The starting design was a 90-residue minibinder, modelled with two helices lying against its target, the molybdopterin synthase sulfur carrier subunit from Burkholderiaceae.

The target sequence: MQVTLKLFASLASYLPSNKKNSIEADIELADGSTIGDVISLYKIPSKSAHLVMVNGVYIKPEECDQYALKSNDALAICPPVAGG

The starting binder: SKRRKLRELRGKIREMIREIREMLRMYDRRARLIRRLKRQLRREGGNEALREKIRDLIERHREMRRLMIKMIRAMIRKIMNEYREIMREQ

Backbone model:
Amino acid sequence: MQVTLKLFASLASYLPSNKKNSIEADIELADGSTIGDVISLYKIPSKSAHLVMVNGVYIKPEECDQYALKSNDALAICPPVAGG
Amino acid sequence: SKRRKLRELRGKIREMIREIREMLRMYDRRARLIRRLKRQLRREGGNEALREKIRDLIERHREMRRLMIKMIRAMIRKIMNEYREIMREQ
Repeated sequence: MQVTLKLFASLASYLPSNKKNSIEADIELADGSTIGDVISLYKIPSKSAHLVMVNGVYIKPEECDQYALKSNDALAICPPVAGG
Repeated sequence: SKRRKLRELRGKIREMIREIREMLRMYDRRARLIRRLKRQLRREGGNEALREKIRDLIERHREMRRLMIKMIRAMIRKIMNEYREIMREQ
């Protein structure tokens, strides 16, 4: 299944080389892949996955390992603030 | 050179503005959805499932706003620190 991955700010360096632009790439996932699976697959440090949204809806940190993505979902991840 | 570094910083500012605009678009789309669902609830009266859905979306929207504001502040602070470092150089 295909998902759009958006990685903001410093996280953009984790995007695959086939990215569409500076913050977006379309990625192929096995059916049933979770947000946690994507974070692991792209080697995004868990501390850096601070704000996570699917289709603009905030996903709580405790939900990420069990949140199954669907085809054509947009997964957006923003890094934490640097001390305020 | 200072001039080259300032030119590079201007490019970083453009990218920052684009990212902030994208985050604000995501935020605003969800705010519009919530307003639409509230209008539907007023029409349907007594739809407890819709009421619970709206309550959950509002809570997630508030947390998204809080975290987005923190990220945007950090982005701006990083740019300002970089500008100060460039201007401190001779």

Every structure and binding effect here was predicted by a model, and experiments might show something different.

On helix 1, the binder's E19, E22, M23 and M26 gathered around target F8, while E15 and R18 hydrogen-bonded to target S22, and R30 to the backbone of target N55. Helix 2 ran from binder L57 and R60, beside target V57 and Y58, through M64 and L67 on a largely hydrophobic target strand, to M71 and A74 against target C78, P79 and V81. Each candidate was made from, and compared with, the best design so far, which we'll call the reference.

## Candidate 1: L67→S

With L67→S in place, predicted binding fell. This helix 2 leucine had rested against target H50, L51 and Y58, and the serine variant could not be placed with confidence. A small, polar side chain probably left that patch poorly covered.

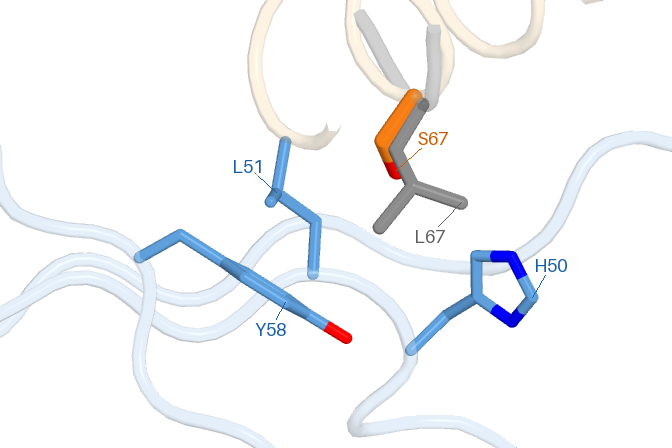
L67→S laid onto the earlier design's pose, with the old side chain gray, the new one orange, and target H50, L51 and Y58 blue. Dashes in these pictures mark polar contacts in a single prediction; some don't hold up in repeat predictions, and the text doesn't count them.

## Candidate 2: E15→Q

Relative to the reference, E15→Q was predicted to favor complex formation. Glutamate and glutamine both hydrogen-bonded from helix 1 to target S22, so the contacts did not explain the gain, though losing a charge may have helped. Q15 was carried forward.

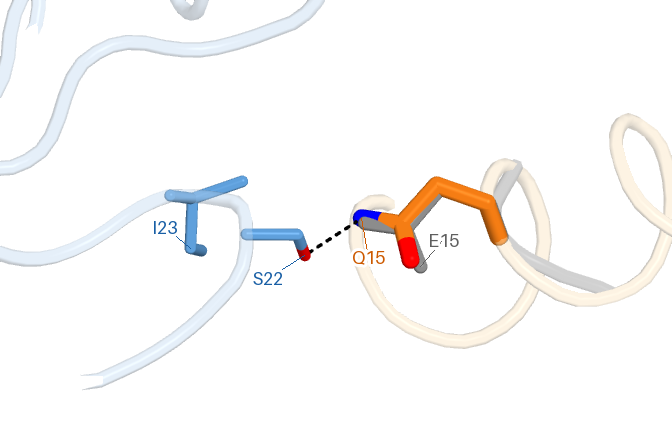
E15→Q beside target S22 and I23.

## Candidate 3: E19→W

For the E19→W variant, modelled affinity dropped. The glutamate had touched target F8 and I23 and hydrogen-bonded to the backbone of A9. Tryptophan reached all three but lacked that bond, a plausible reason for the drop. Elsewhere, binder R18 picked up target I23, and binder M71 lost target P79.

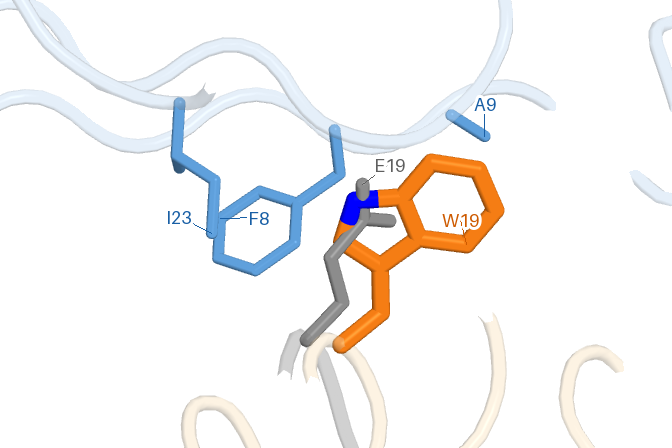
E19→W with target F8, A9 and I23.

## Candidate 4: R18→F

Under R18→F, predicted binding improved. In the current reference, this helix 1 arginine no longer had a steady partner on the target. Phenylalanine settled against target I23, suggesting that a hydrophobic ring suited that loop residue better. F18 joined Q15 in the reference.

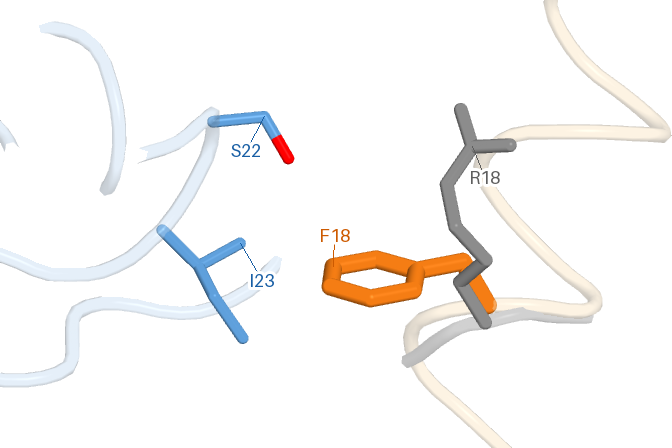
R18→F near target S22 and I23.

## Candidate 5: R30→S

The computation for R30→S gave much weaker binding. The arginine had hydrogen-bonded to the backbone of target N55 and lain along G56 and V57. Serine, apparently too short in this setting, made no lasting contact. Binder M26 also lost target A76, although binder H61 gained target V57.

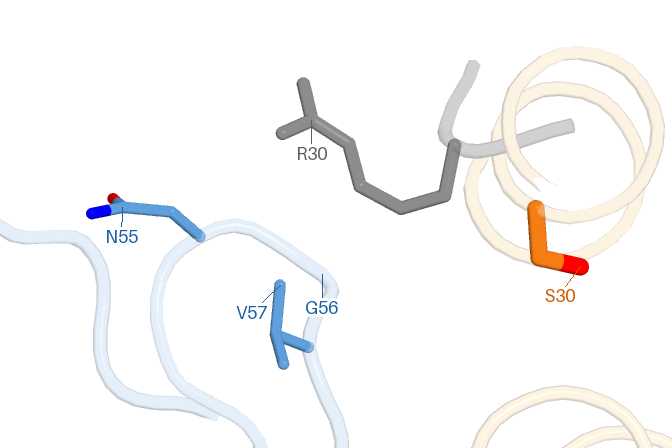
R30→S with target N55, G56 and V57.

## Candidate 6: E22→Q

With E22→Q in place, predicted binding stayed about level. Glutamine gave up the salt bridge to target K6 but still lay against target F8 and I23, so the packing here seemed to matter more than the charge. The reference kept E22.

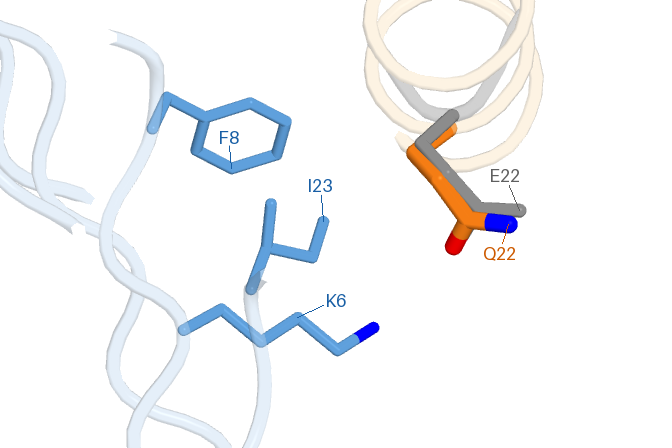
E22→Q among target K6, F8 and I23.

## Candidate 7: L57→F + K70→W

Compared with the reference, L57→F + K70→W strongly disfavored the complex in the model. On helix 2, L57 had sat against target V57, while K70 only grazed target V81. No reliable binding arrangement emerged for the variant. Either bulky ring might have been hard to accommodate, but neither was tried alone.

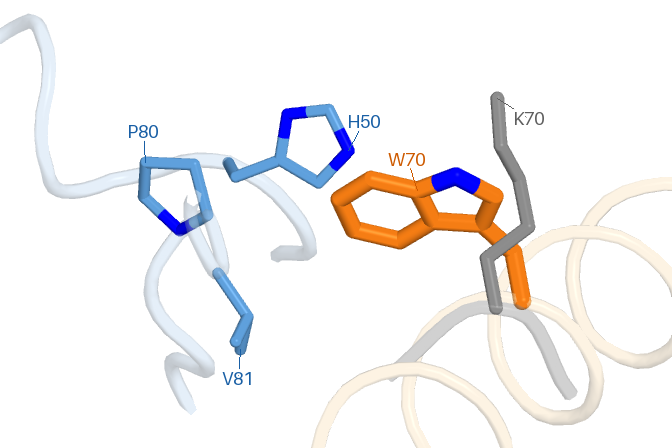
The K70→W mutation near target H50, P80 and V81.

## Candidate 8: D56→E + R60→Q

For D56→E + R60→Q, expected affinity fell sharply. Binder D56 had no consistent contact, but R60 had leaned on target V57, hydrogen-bonded to the backbone of Y58 and formed a salt bridge with target E63. The variant's position on the target was uncertain. Losing the arginine looked the likelier cause, though this pair could not establish that.

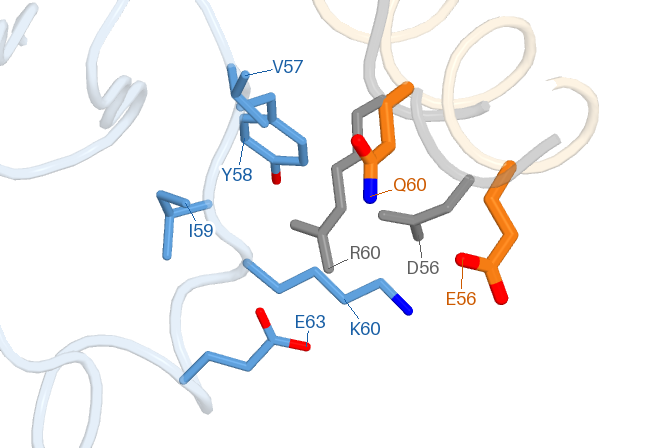
D56→E + R60→Q opposite target V57 through K60 and E63.

## Candidate 9: L67→D

Modelled binding under L67→D was severely impaired. Leucine had covered target L51 and Y58, and with aspartate the model found no convincing fit. As with serine, hydrophobic surface was removed, and the cost of burying a charge could explain why this loss was larger.

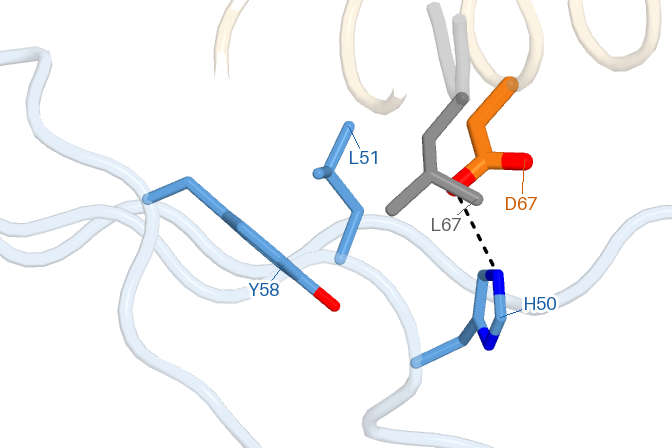
L67→D with target H50, L51 and Y58.

## Candidate 10: R60→S

For R60→S, the computed result was far weaker binding. The complex could no longer be modelled confidently. Serine had neither the length nor the charge of arginine, so it presumably could not replace the links to target V57, Y58 and E63.

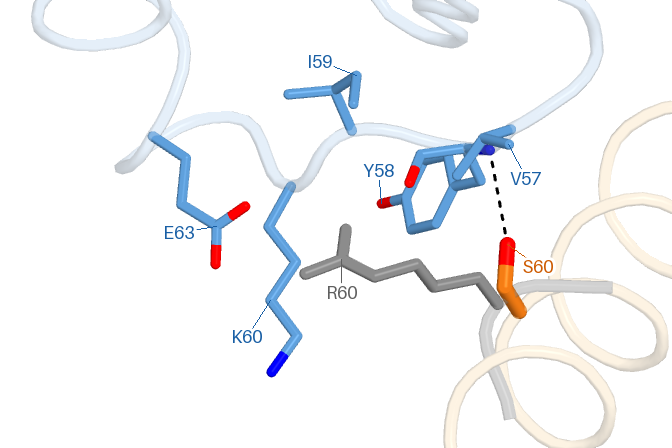
R60→S facing target V57 through K60 and E63.

## Candidate 11: M71→F

With M71→F in place, predicted binding rose. From helix 2, methionine had touched target C78 and P79. Phenylalanine kept both and also reached target F8 and A9, its broad ring probably filling the space between these two stretches more fully. F71 entered the reference alongside Q15 and F18.

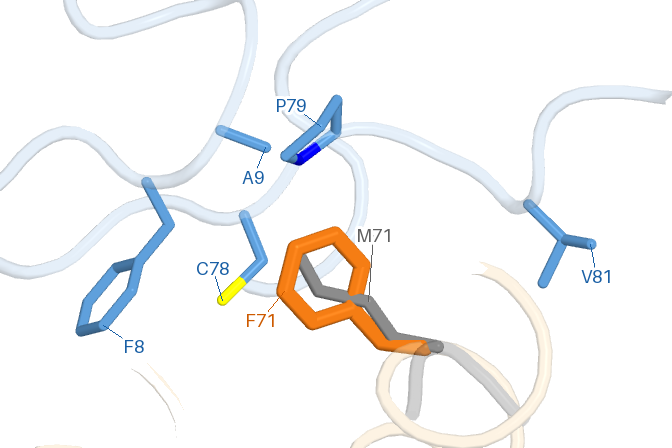
M71→F among target F8, A9, C78, P79 and V81.

## Candidate 12: L57→M

Relative to that new reference, L57→M was predicted to disfavor complex formation. Leucine had rested on target V57, whereas methionine held no stable contact. Both are hydrophobic, so leucine's branched, less flexible shape may have made the difference.

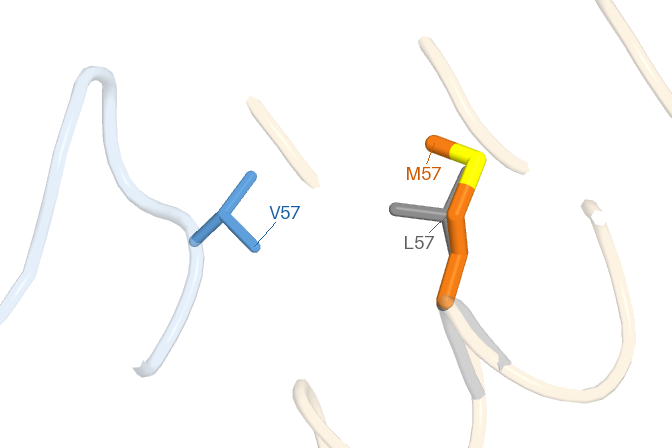
Binder L57→M beside target V57.

## Candidate 13: E19→F

For the E19→F variant, computed affinity fell steeply. No trustworthy placement was found to compare with glutamate's contacts at target F8, A9 and I23. Like tryptophan, phenylalanine added bulk and could not accept a hydrogen bond from the A9 backbone, which may account for both results.

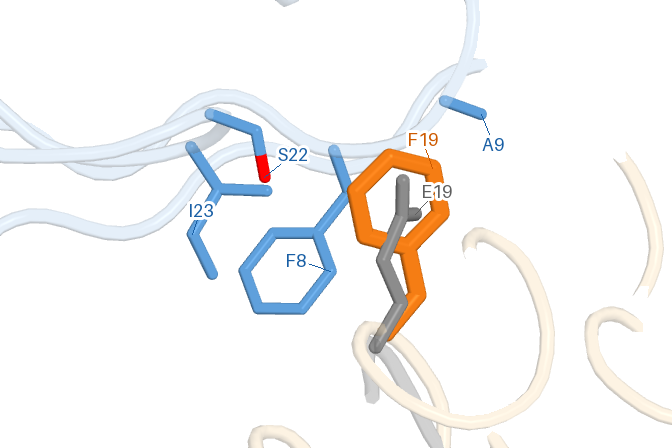
E19→F with target F8, A9, S22 and I23.

## Candidate 14: E19→M + E22→W

Under E19→M + E22→W, predicted binding was greatly impaired. Methionine kept only target F8, losing I23 and the bond to A9. Tryptophan spread over target K6, F8, M53 and A76, without the salt bridge.

Other contacts shifted too. Binder Q15 lost target S22, and binder M23 and M26 left target F8, while M26 gained target G56 and binder F71 and M75 gained target V81. The new packing apparently did not repay the disruption, though the two mutations' shares could not be separated.

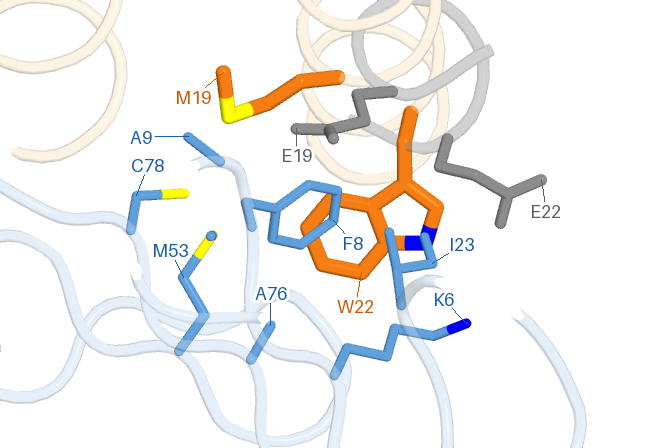
E19→M + E22→W with target K6, F8, A9, I23, M53, A76 and C78.

## Candidate 15: Q15→L

The computation for Q15→L showed essentially unaltered binding. Leucine merely brushed target S22, where glutamine had made a hydrogen bond. That bond thus seemed dispensable, fitting the idea that the earlier gain came from removing glutamate's charge. The reference retained Q15.

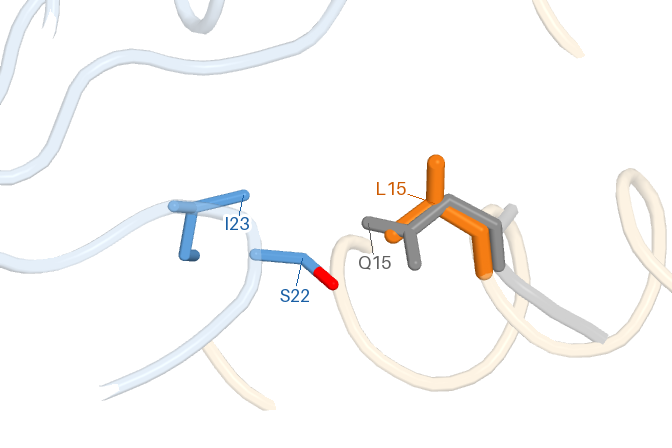
Q15→L next to target S22 and I23.

## Candidate 16: M23→W + M68→S

With M23→W + M68→S in place, modelled binding fell a long way. Binder M23 had contacted target F8, and tryptophan extended to target L51, M53, A76 and C78 as well. Binder position 68 only skimmed target L51 before and after, but F71 lost target F8. The tryptophan may have crowded the interface, or the serine may have loosened the binder's own packing; neither was tested separately.

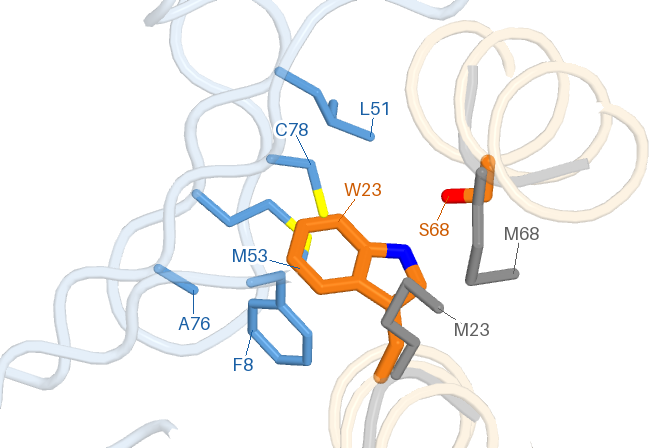
M23→W + M68→S with target F8, L51, M53, A76 and C78.

## Candidate 17: R60→Q

Against the reference, R60→Q was predicted to disfavor the complex strongly. Arginine had engaged target V57, Y58 and E63, and with neutral glutamine no dependable arrangement appeared. The mutation was therefore damaging without D56→E. Together with the serine result, this pointed to a need for arginine's reach, its charge, or both.

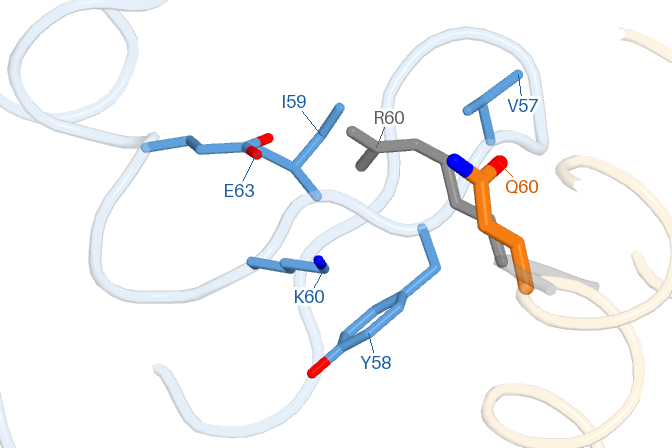
R60→Q across from target V57 through K60 and E63.

## Candidate 18: M26→I + R30→S

For M26→I + R30→S, predicted affinity rose, and both mutations were kept. Isoleucine held target F8 and M53 but let go of A76. Serine traded arginine's contacts with target N55 and V57 for close packing and a backbone hydrogen bond at G56. Binder R29 now met target N55, and binder M68 met target M53, while binder R60 left target V57 and came near the like charge of target K60.

R30→S alone had been very costly on an earlier reference. Perhaps the more compact isoleucine let helix 1 settle where serine could reach the loop, but M26→I was never tried alone, so the gain belonged to the pair.

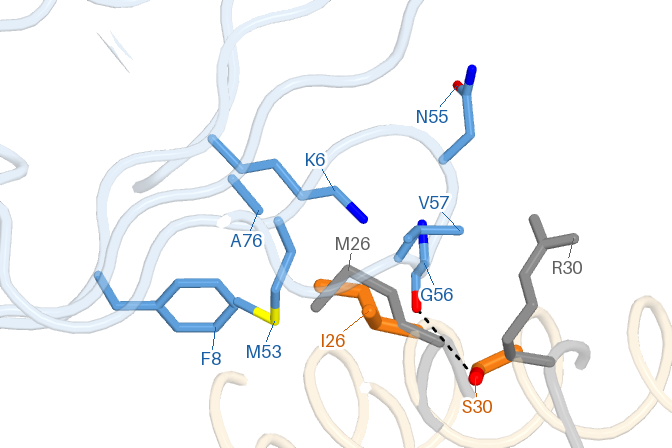
M26→I + R30→S with target K6, F8, M53, N55, G56, V57 and A76.

## The best design and what the predictions favored

That candidate was the best overall, carrying E15→Q + R18→F + M26→I + R30→S + M71→F. It was predicted to bind far better than the start, with a confidently modelled interface.

Its sequence: SKRRKLRELRGKIRQMIFEIREMLRIYDRSARLIRRLKRQLRREGGNEALREKIRDLIERHREMRRLMIKFIRAMIRKIMNEYREIMREQ

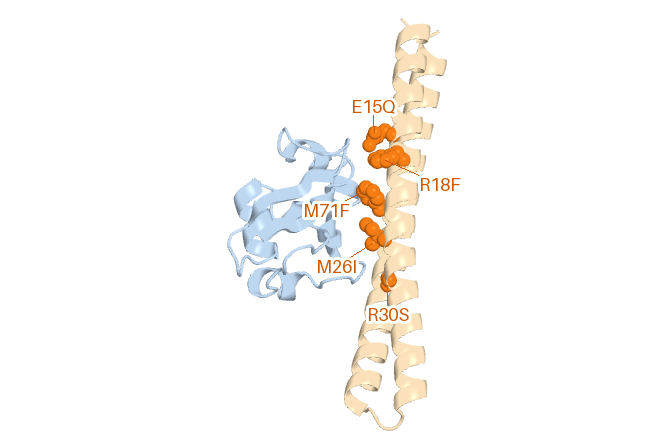
The whole final complex, with the target pale blue, the binder pale orange, and side chains that differ from the start as orange spheres.

So what did this target want from a binder? The predictions favored a fitted hydrophobic face: phenylalanine at binder position 18 against target I23, phenylalanine at 71 between target F8 and P79, leucine at 57 on target V57, and leucine at 67 over target L51 and Y58. They also favored two polar anchors, binder E19 for the backbone of target A9, and binder R60 for the backbone of target Y58 and the charge of target E63.

There was more freedom at binder position 15, where either neutral residue served, and at 22, where glutamine could stand in for glutamate. Serine at 30 was favored only in the design that also had isoleucine at 26. The predictions argued against small polar or acidic residues at 67, aromatic rings at 19, shorter neutral residues at 60 and methionine at 57. Tryptophan at 22, 23 or 70 and phenylalanine at 57 also called for caution, although each was seen only alongside another mutation.